Biochemist: The target is a DUF3471 domain-containing protein from Alphaproteobacteria: MAASAVSPAVADARWLACRFTDHKATARNFHMVFDDIRNTAALFEAGSLVQGTGTSITFQSLRTRFPTFTVTYNRNDGALAITGVEGTYGGTFNGECRRSPPPPGAPAG

The starting design is an 88-residue minibinder: MSAKEKVLEKLEKVLELLKEYAEEDADDPDKLENYDDLIEEAEDLIRMVKHASDEKASEAVSSMKKAAKKWAKDNEDLISEIFSILDS

The predicted pose of the binder on its target:
Amino acid sequence: MAASAVSPAVADARWLACRFTDHKATARNFHMVFDDIRNTAALFEAGSLVQGTGTSITFQSLRTRFPTFTVTYNRNDGALAITGVEGTYGGTFNGECRRSPPPPGAPAG
Amino acid sequence: MSAKEKVLEKLEKVLELLKEYAEEDADDPDKLENYDDLIEEAEDLIRMVKHASDEKASEAVSSMKKAAKKWAKDNEDLISEIFSILDS
Repeated sequence: MAASAVSPAVADARWLACRFTDHKATARNFHMVFDDIRNTAALFEAGSLVQGTGTSITFQSLRTRFPTFTVTYNRNDGALAITGVEGTYGGTFNGECRRSPPPPGAPAG
Repeated sequence: MSAKEKVLEKLEKVLELLKEYAEEDADDPDKLENYDDLIEEAEDLIRMVKHASDEKASEAVSSMKKAAKKWAKDNEDLISEIFSILDS
């Protein structure tokens, strides 16, 4: 019987390297991965994936909620909007994401 | 031919065009990075159109145009060729 070890970072998954500047002018960097067919998105943090909730992926955008913040990403031009950052009282922070190889320690496709 | 099938045909032509440009500029890593972004966008849009209704498939054309303006901005010939295919 064949083993069914399936990695969520298979060929259809897209990795992103994202950055924004927070309210203290600190550069914040993170990676995320999404799959537009399965409608999933995950934050790569401390060597593991944290699944987003309320994920919505369209031809133009990805929106998902992580425990640390909510992401809105424009798939066409790379624009990033971050909301819900702890201690910011509803501020929106703009940044960008670029397509990226999987970061070190990420599940391989 | 349905609206979805027409959009897929156009996107496949854009994808072939992008691969040709990438081959011609294979010795220019900055251009190749932008072509890779456009190729991946076209591939993603094709995949999504295949799973979309006819009514939503036209959104992929707008998305492809926006990506071309962003990632091919220094290549006016490429932008014009992409738009010509998409507007055909």

Where do they meet?

Structural biologist: Along the binder's second and third helices. Binder residues including Met48, Val49 and Ser63 surround the target's Phe59, while acidic side chains pair with the target's Arg14, Arg75, Arg98 and Arg99. All structures and changes in binding here are predictions, not measurements.

Biochemist: With the starting binder as the current lead, what comes of mutating methionine 48 to phenylalanine and lysine 70 to glycine?

Structural biologist: The modelled interface deteriorates sharply. Met48 normally rests against the target's Asp36, Thr58 and Phe59, and Lys70 against its Asp77, but this design has no reliable placement. The rigid ring may fit poorly, or glycine may loosen the helix.

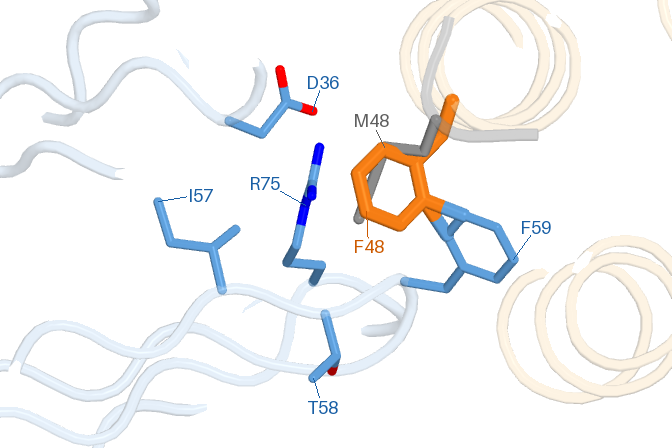
Methionine 48 to phenylalanine, with the old side chain gray, the new one orange, and target residues including Asp36, Thr58 and Phe59 blue. Here and below, any dashes link polar atoms that lie close in one sampled model; the discussion ignores those that don't recur across predictions.

Biochemist: And glutamate 41 to tryptophan with lysine 56 to methionine?

Structural biologist: The modelled interface deteriorates greatly, leaving the binder's position uncertain. Tryptophan cannot reproduce Glu41's salt bridge to target Arg99 and may lose its hydrogen bond to target Asn76. Binder Lys56 only grazes target Phe59, though its mutation could contribute.

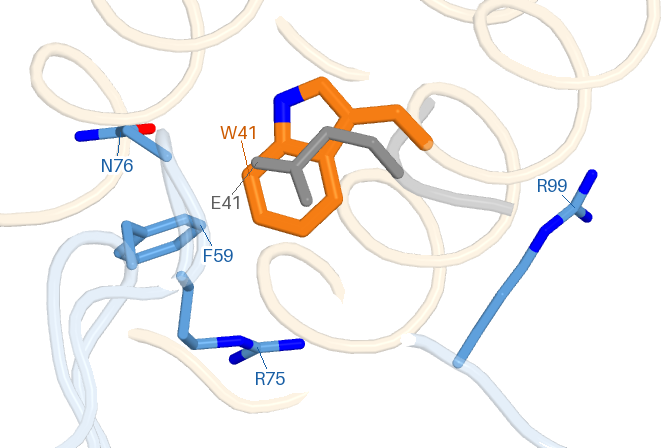
Glutamate 41 to tryptophan, with target Arg75, Asn76 and Arg99.

Biochemist: What about methionine 48 to glutamate and valine 49 to methionine?

Structural biologist: There is a large deterioration, and no dependable model of the interface. Both original side chains contact target Phe59. Glutamate would plausibly put a charge against that ring, close to the target's negative Asp36.

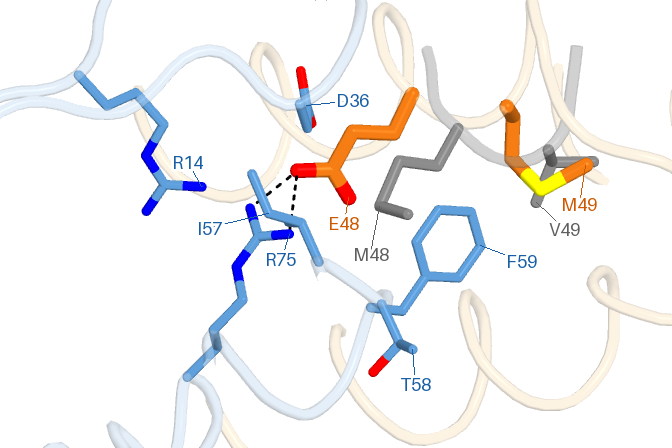
Methionine 48 to glutamate and valine 49 to methionine, with target Asp36, Thr58 and Phe59.

Biochemist: Glutamate 40 to aspartate, together with lysine 66 to serine?

Structural biologist: The modelled interface deteriorates. The shorter acid forms its salt bridge with target Arg14 instead of Arg99. Ser66 still touches target Asn76, but binder Glu41 loses its hydrogen bond there. Conserving a charge need not conserve its partners.

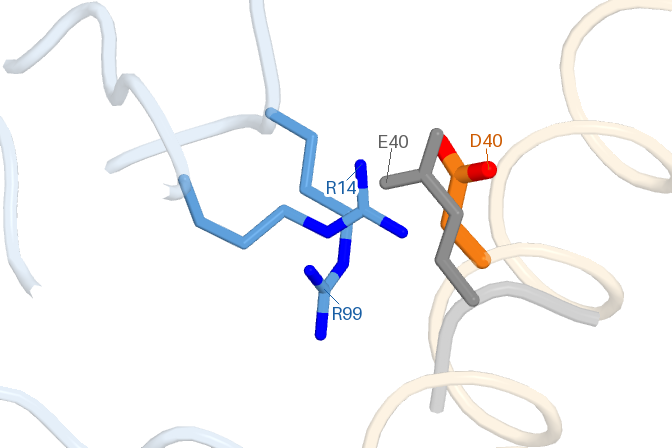
Glutamate 40 to aspartate, with target Arg14 and Arg99.

Biochemist: How do arginine 47 to lysine and alanine 67 to valine fare?

Structural biologist: They make the modelled interface deteriorate. Arg47 forms salt bridges with target Asp12 and Asp36, whereas lysine merely brushes target Ile37. Position 67 hardly reaches target Asn76 either way. Elsewhere, binder Glu33, Glu41 and Asp44 lose polar contacts.

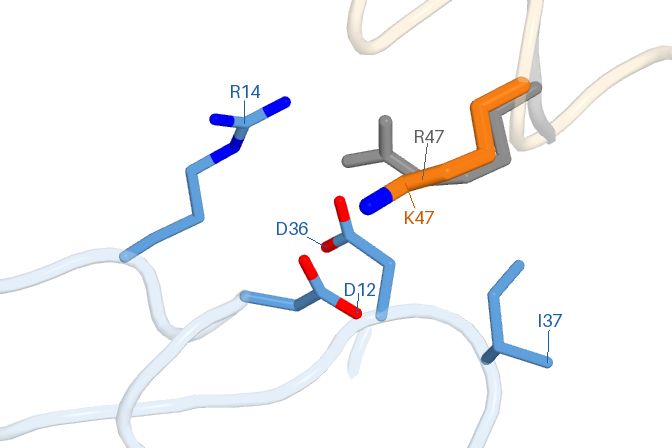
Arginine 47 to lysine, with target Asp12, Asp36 and Ile37.

Biochemist: What of glutamate 59 to tryptophan and serine 63 to phenylalanine?

Structural biologist: The modelled interface deteriorates severely, with no trustworthy arrangement. Both original residues lie against target Phe59, and Ser63 hydrogen-bonds to its backbone. Phenylalanine lacks the hydroxyl, and the new rings may crowd the site.

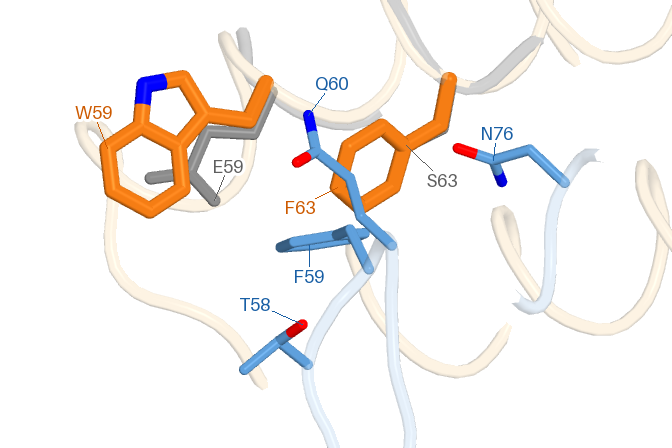
Serine 63 to phenylalanine and glutamate 59 to tryptophan, overlaid on the earlier design's pose, with target Phe59, Gln60 and Asn76.

Biochemist: And leucine 45 to asparagine with tryptophan 71 to arginine?

Structural biologist: The modelled interface improves, and this becomes the current lead. Arg71 gives up tryptophan's contact with target Arg98, keeps the hydrogen bond to target Asn76's backbone, and adds one to target Arg75's. Its charge may also suit the adjoining target Asp77. Asn45 largely loses leucine's contact with target Phe59, while binder Ser63 gains hydrogen bonds to Asn76. Neither mutation can take sole credit.

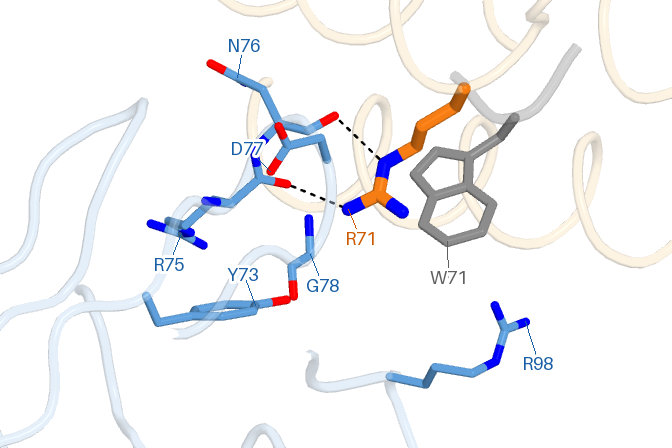
Tryptophan 71 to arginine, with target Arg75, Asn76, Asp77 and Arg98.

Biochemist: On that background, what about aspartate 37 to glutamate and arginine 47 to leucine?

Structural biologist: The modelled interface deteriorates steeply, and the binder cannot be placed reliably. Its Asp37 has no consistent partner in the current lead, but Arg47 makes a salt bridge with target Asp36 that leucine cannot supply.

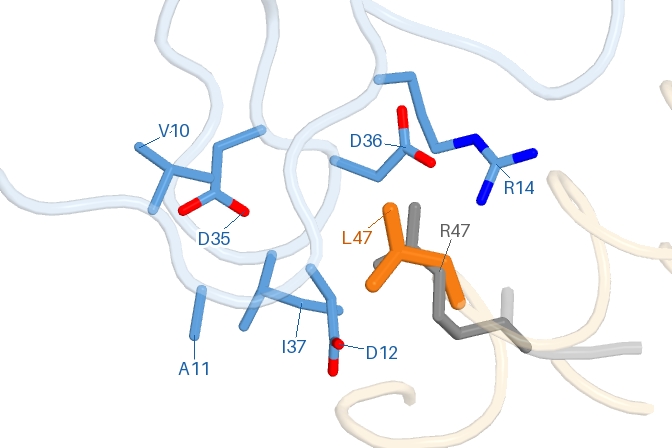
Arginine 47 to leucine, with target Arg14, Asp36 and Ile37.

Biochemist: Arginine 47 to histidine, plus histidine 51 to leucine?

Structural biologist: Again the modelled interface deteriorates greatly, with no clear docking. Both original residues lean on target Ile37. Histidine, shorter than arginine and mostly neutral, is probably a poor partner for target Asp36.

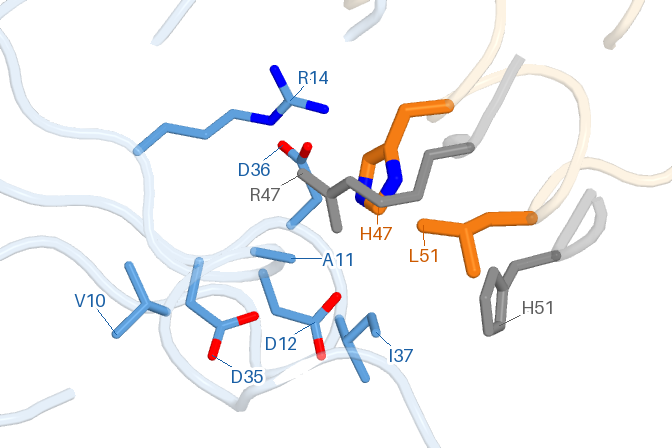
Arginine 47 to histidine and histidine 51 to leucine, with target Asp36 and Ile37.

Biochemist: What happens with arginine 47 to lysine and alanine 52 to leucine?

Structural biologist: A large deterioration of the modelled interface follows. Lysine pairs with target Asp12, abandoning Asp36 and Ile37. Binder Leu52 and Asn45 make fuller contact with target Phe59, which apparently does not compensate.

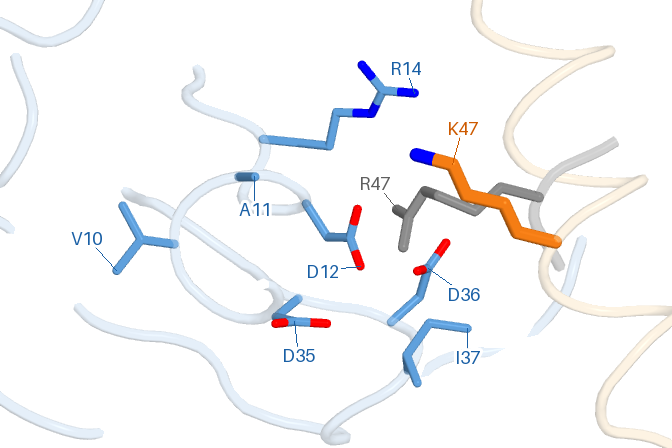
Arginine 47 to lysine, with target Asp12, Arg14 and Asp36.

Biochemist: And arginine 47 to lysine with methionine 48 to leucine?

Structural biologist: The modelled interface deteriorates sharply, and its geometry becomes uncertain. Both original residues contact target Asp36. The swaps look conservative, but lysine lacks arginine's broad hydrogen-bonding tip, and branched leucine may adapt less readily than methionine.

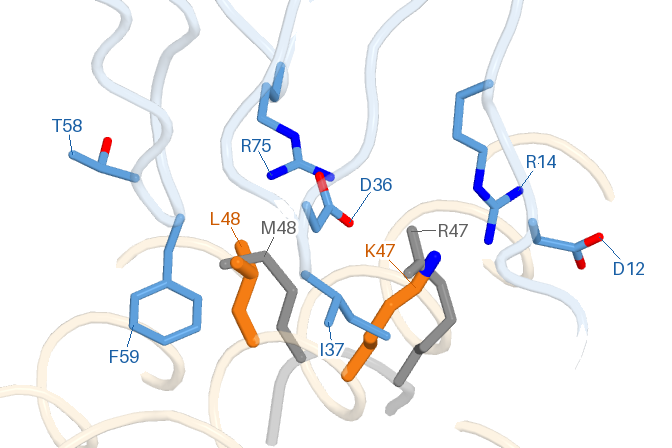
Arginine 47 to lysine and methionine 48 to leucine, with target Asp36, Ile37 and Phe59.

Biochemist: How about serine 63 to proline and lysine 66 to arginine?

Structural biologist: The modelled interface deteriorates. Proline still touches target Phe59 but loses serine's hydrogen bonds to that residue and target Asn76, and it may strain the helix. Arg66 retains lysine's hydrogen bond to target Gln60 but no longer rests on Asn76.

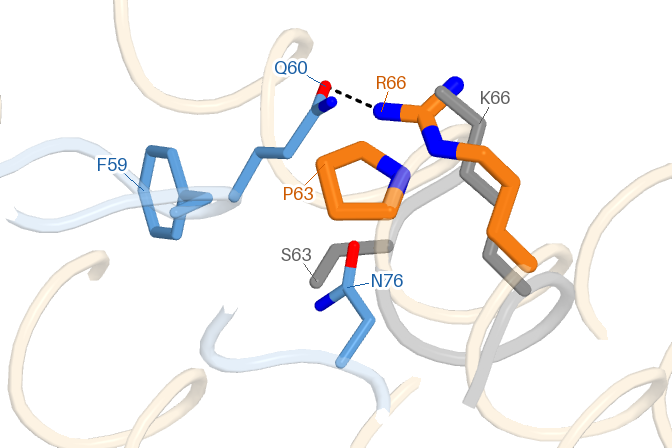
Serine 63 to proline and lysine 66 to arginine, with target Phe59, Gln60 and Asn76.

Biochemist: Asparagine 45 to tyrosine, alongside glutamate 59 to leucine?

Structural biologist: That design's modelled interface deteriorates heavily. Binder Asn45 skims target Phe59, and binder Glu59 sits against it. Tyrosine may be too bulky, but without a credible placement the contacts cannot settle the cause.

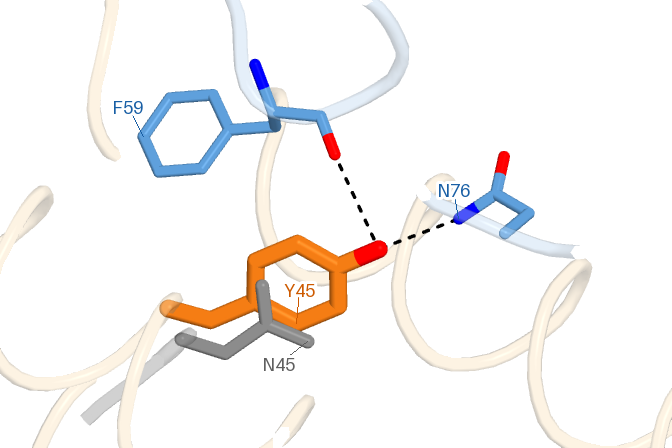
Asparagine 45 to tyrosine, with target Phe59 and Asn76.

Biochemist: What do methionine 48 to histidine and serine 63 to tyrosine do?

Structural biologist: The modelled interface deteriorates severely, with no convincing fit. Rings replace a flexible chain and a small hydrogen-bonding residue beside target Phe59, where space is probably limited.

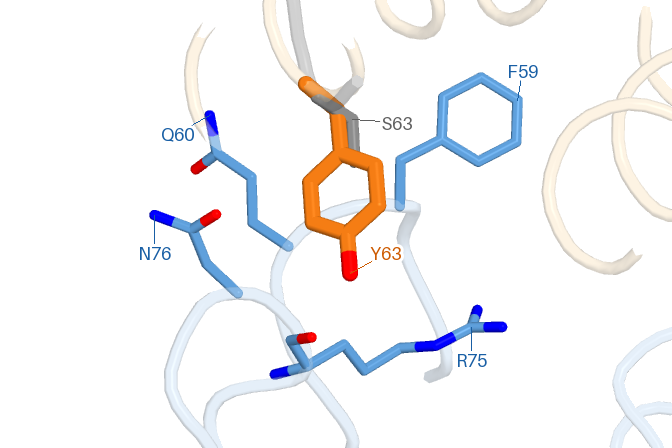
Serine 63 to tyrosine, with target Phe59, Gln60 and Asn76.

Biochemist: And arginine 47 to lysine with arginine 71 to tyrosine?

Structural biologist: The deterioration is large, leaving the modelled interface poorly defined. Tyrosine is unlikely to reproduce Arg71's bonds to the target backbone at Arg75 and Asn76. Lysine at binder position 47 also recurs in losing designs, though always with another mutation.

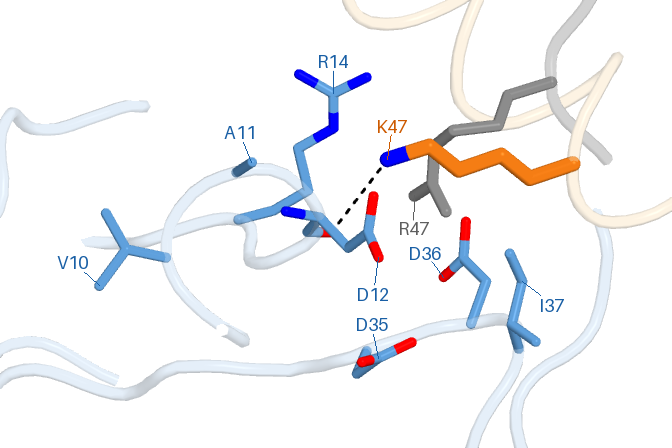
Arginine 47 to lysine, with target Asp35, Asp36 and Ile37.

Biochemist: What about methionine 48 to valine and arginine 71 to asparagine?

Structural biologist: The modelled interface deteriorates greatly, and no reliable complex emerges. Both replacements are shorter, so valine may fall short of target Thr58 and Phe59, and asparagine of the target backbone around Asn76.

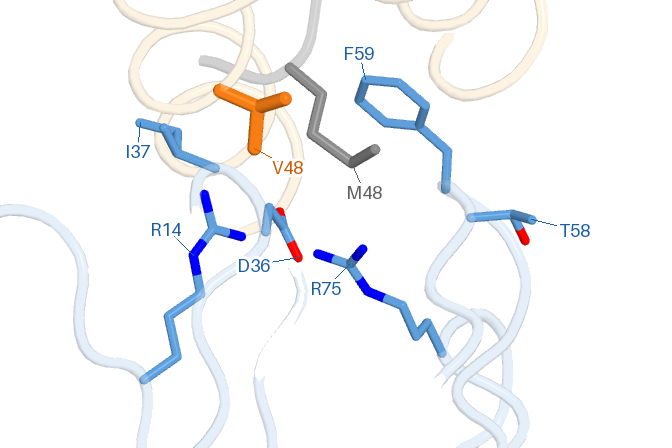
Methionine 48 to valine, with target Asp36, Thr58 and Phe59.

Biochemist: And leucine 32 to methionine with glutamate 40 to leucine?

Structural biologist: The modelled interface improves greatly, making this the current lead. Leu40 stays against target Arg99 without glutamate's salt bridge, and binder Arg47 gains packing against target Arg14. Leucine may suit the hydrocarbon stretch of Arg99, for which the earlier aspartate offers little nonpolar surface. Position 32 has no consistent target contact before or after, but could act indirectly. The contacts only partly explain so large a gain.

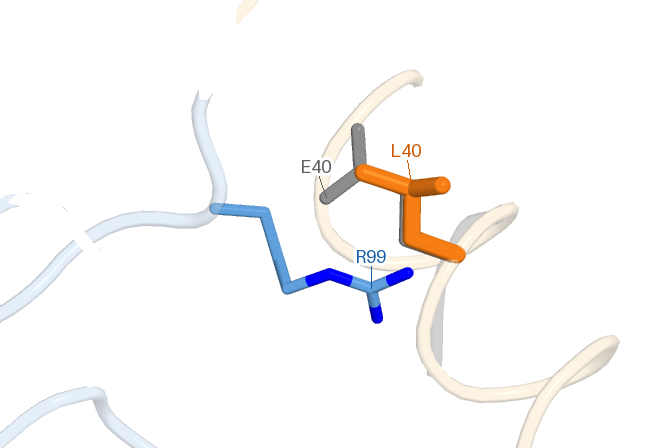
Glutamate 40 to leucine, with target Arg99.

Biochemist: Which design is best overall?

Structural biologist: That one, whose confidently modelled interface improves greatly on the start. It carries leucine 32 to methionine, glutamate 40 to leucine, leucine 45 to asparagine and tryptophan 71 to arginine: MSAKEKVLEKLEKVLELLKEYAEEDADDPDKMENYDDLILEAEDNIRMVKHASDEKASEAVSSMKKAAKKRAKDNEDLISEIFSILDS

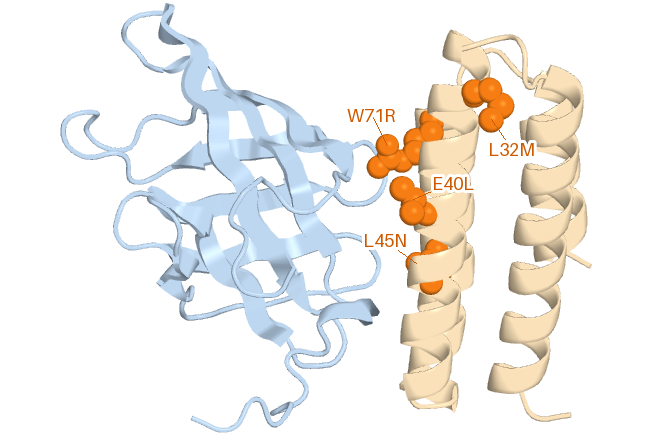
The whole final complex, with the target pale blue, the binder pale orange, and side chains that differ from the start as orange spheres.

Biochemist: So what does this target want from a binder?

Structural biologist: Around the target's Phe59, the predictions favor flexible, nonpolar Met48 and small, hydrogen-bonding Ser63, supported by the binder's Val49, Glu59 and Ala60. They favor arginine at binder position 47, reaching target Asp35 and Asp36, and at 71, bonding to the backbone of target Arg75 and Asn76.

The best design keeps acids at 33 and 37 for target Arg98, at 44 for target Arg14, Arg75 and Arg99, and at 41 for a hydrogen bond to target Asn76. Yet it has leucine at 40, so a position facing arginine need not be acidic.

Because the mutations come in pairs, each individual preference is an inference. Still, the predictions argue against crowding target Phe59 with rings, replacing binder Met48 or Ser63, or treating lysine as a substitute for binder Arg47.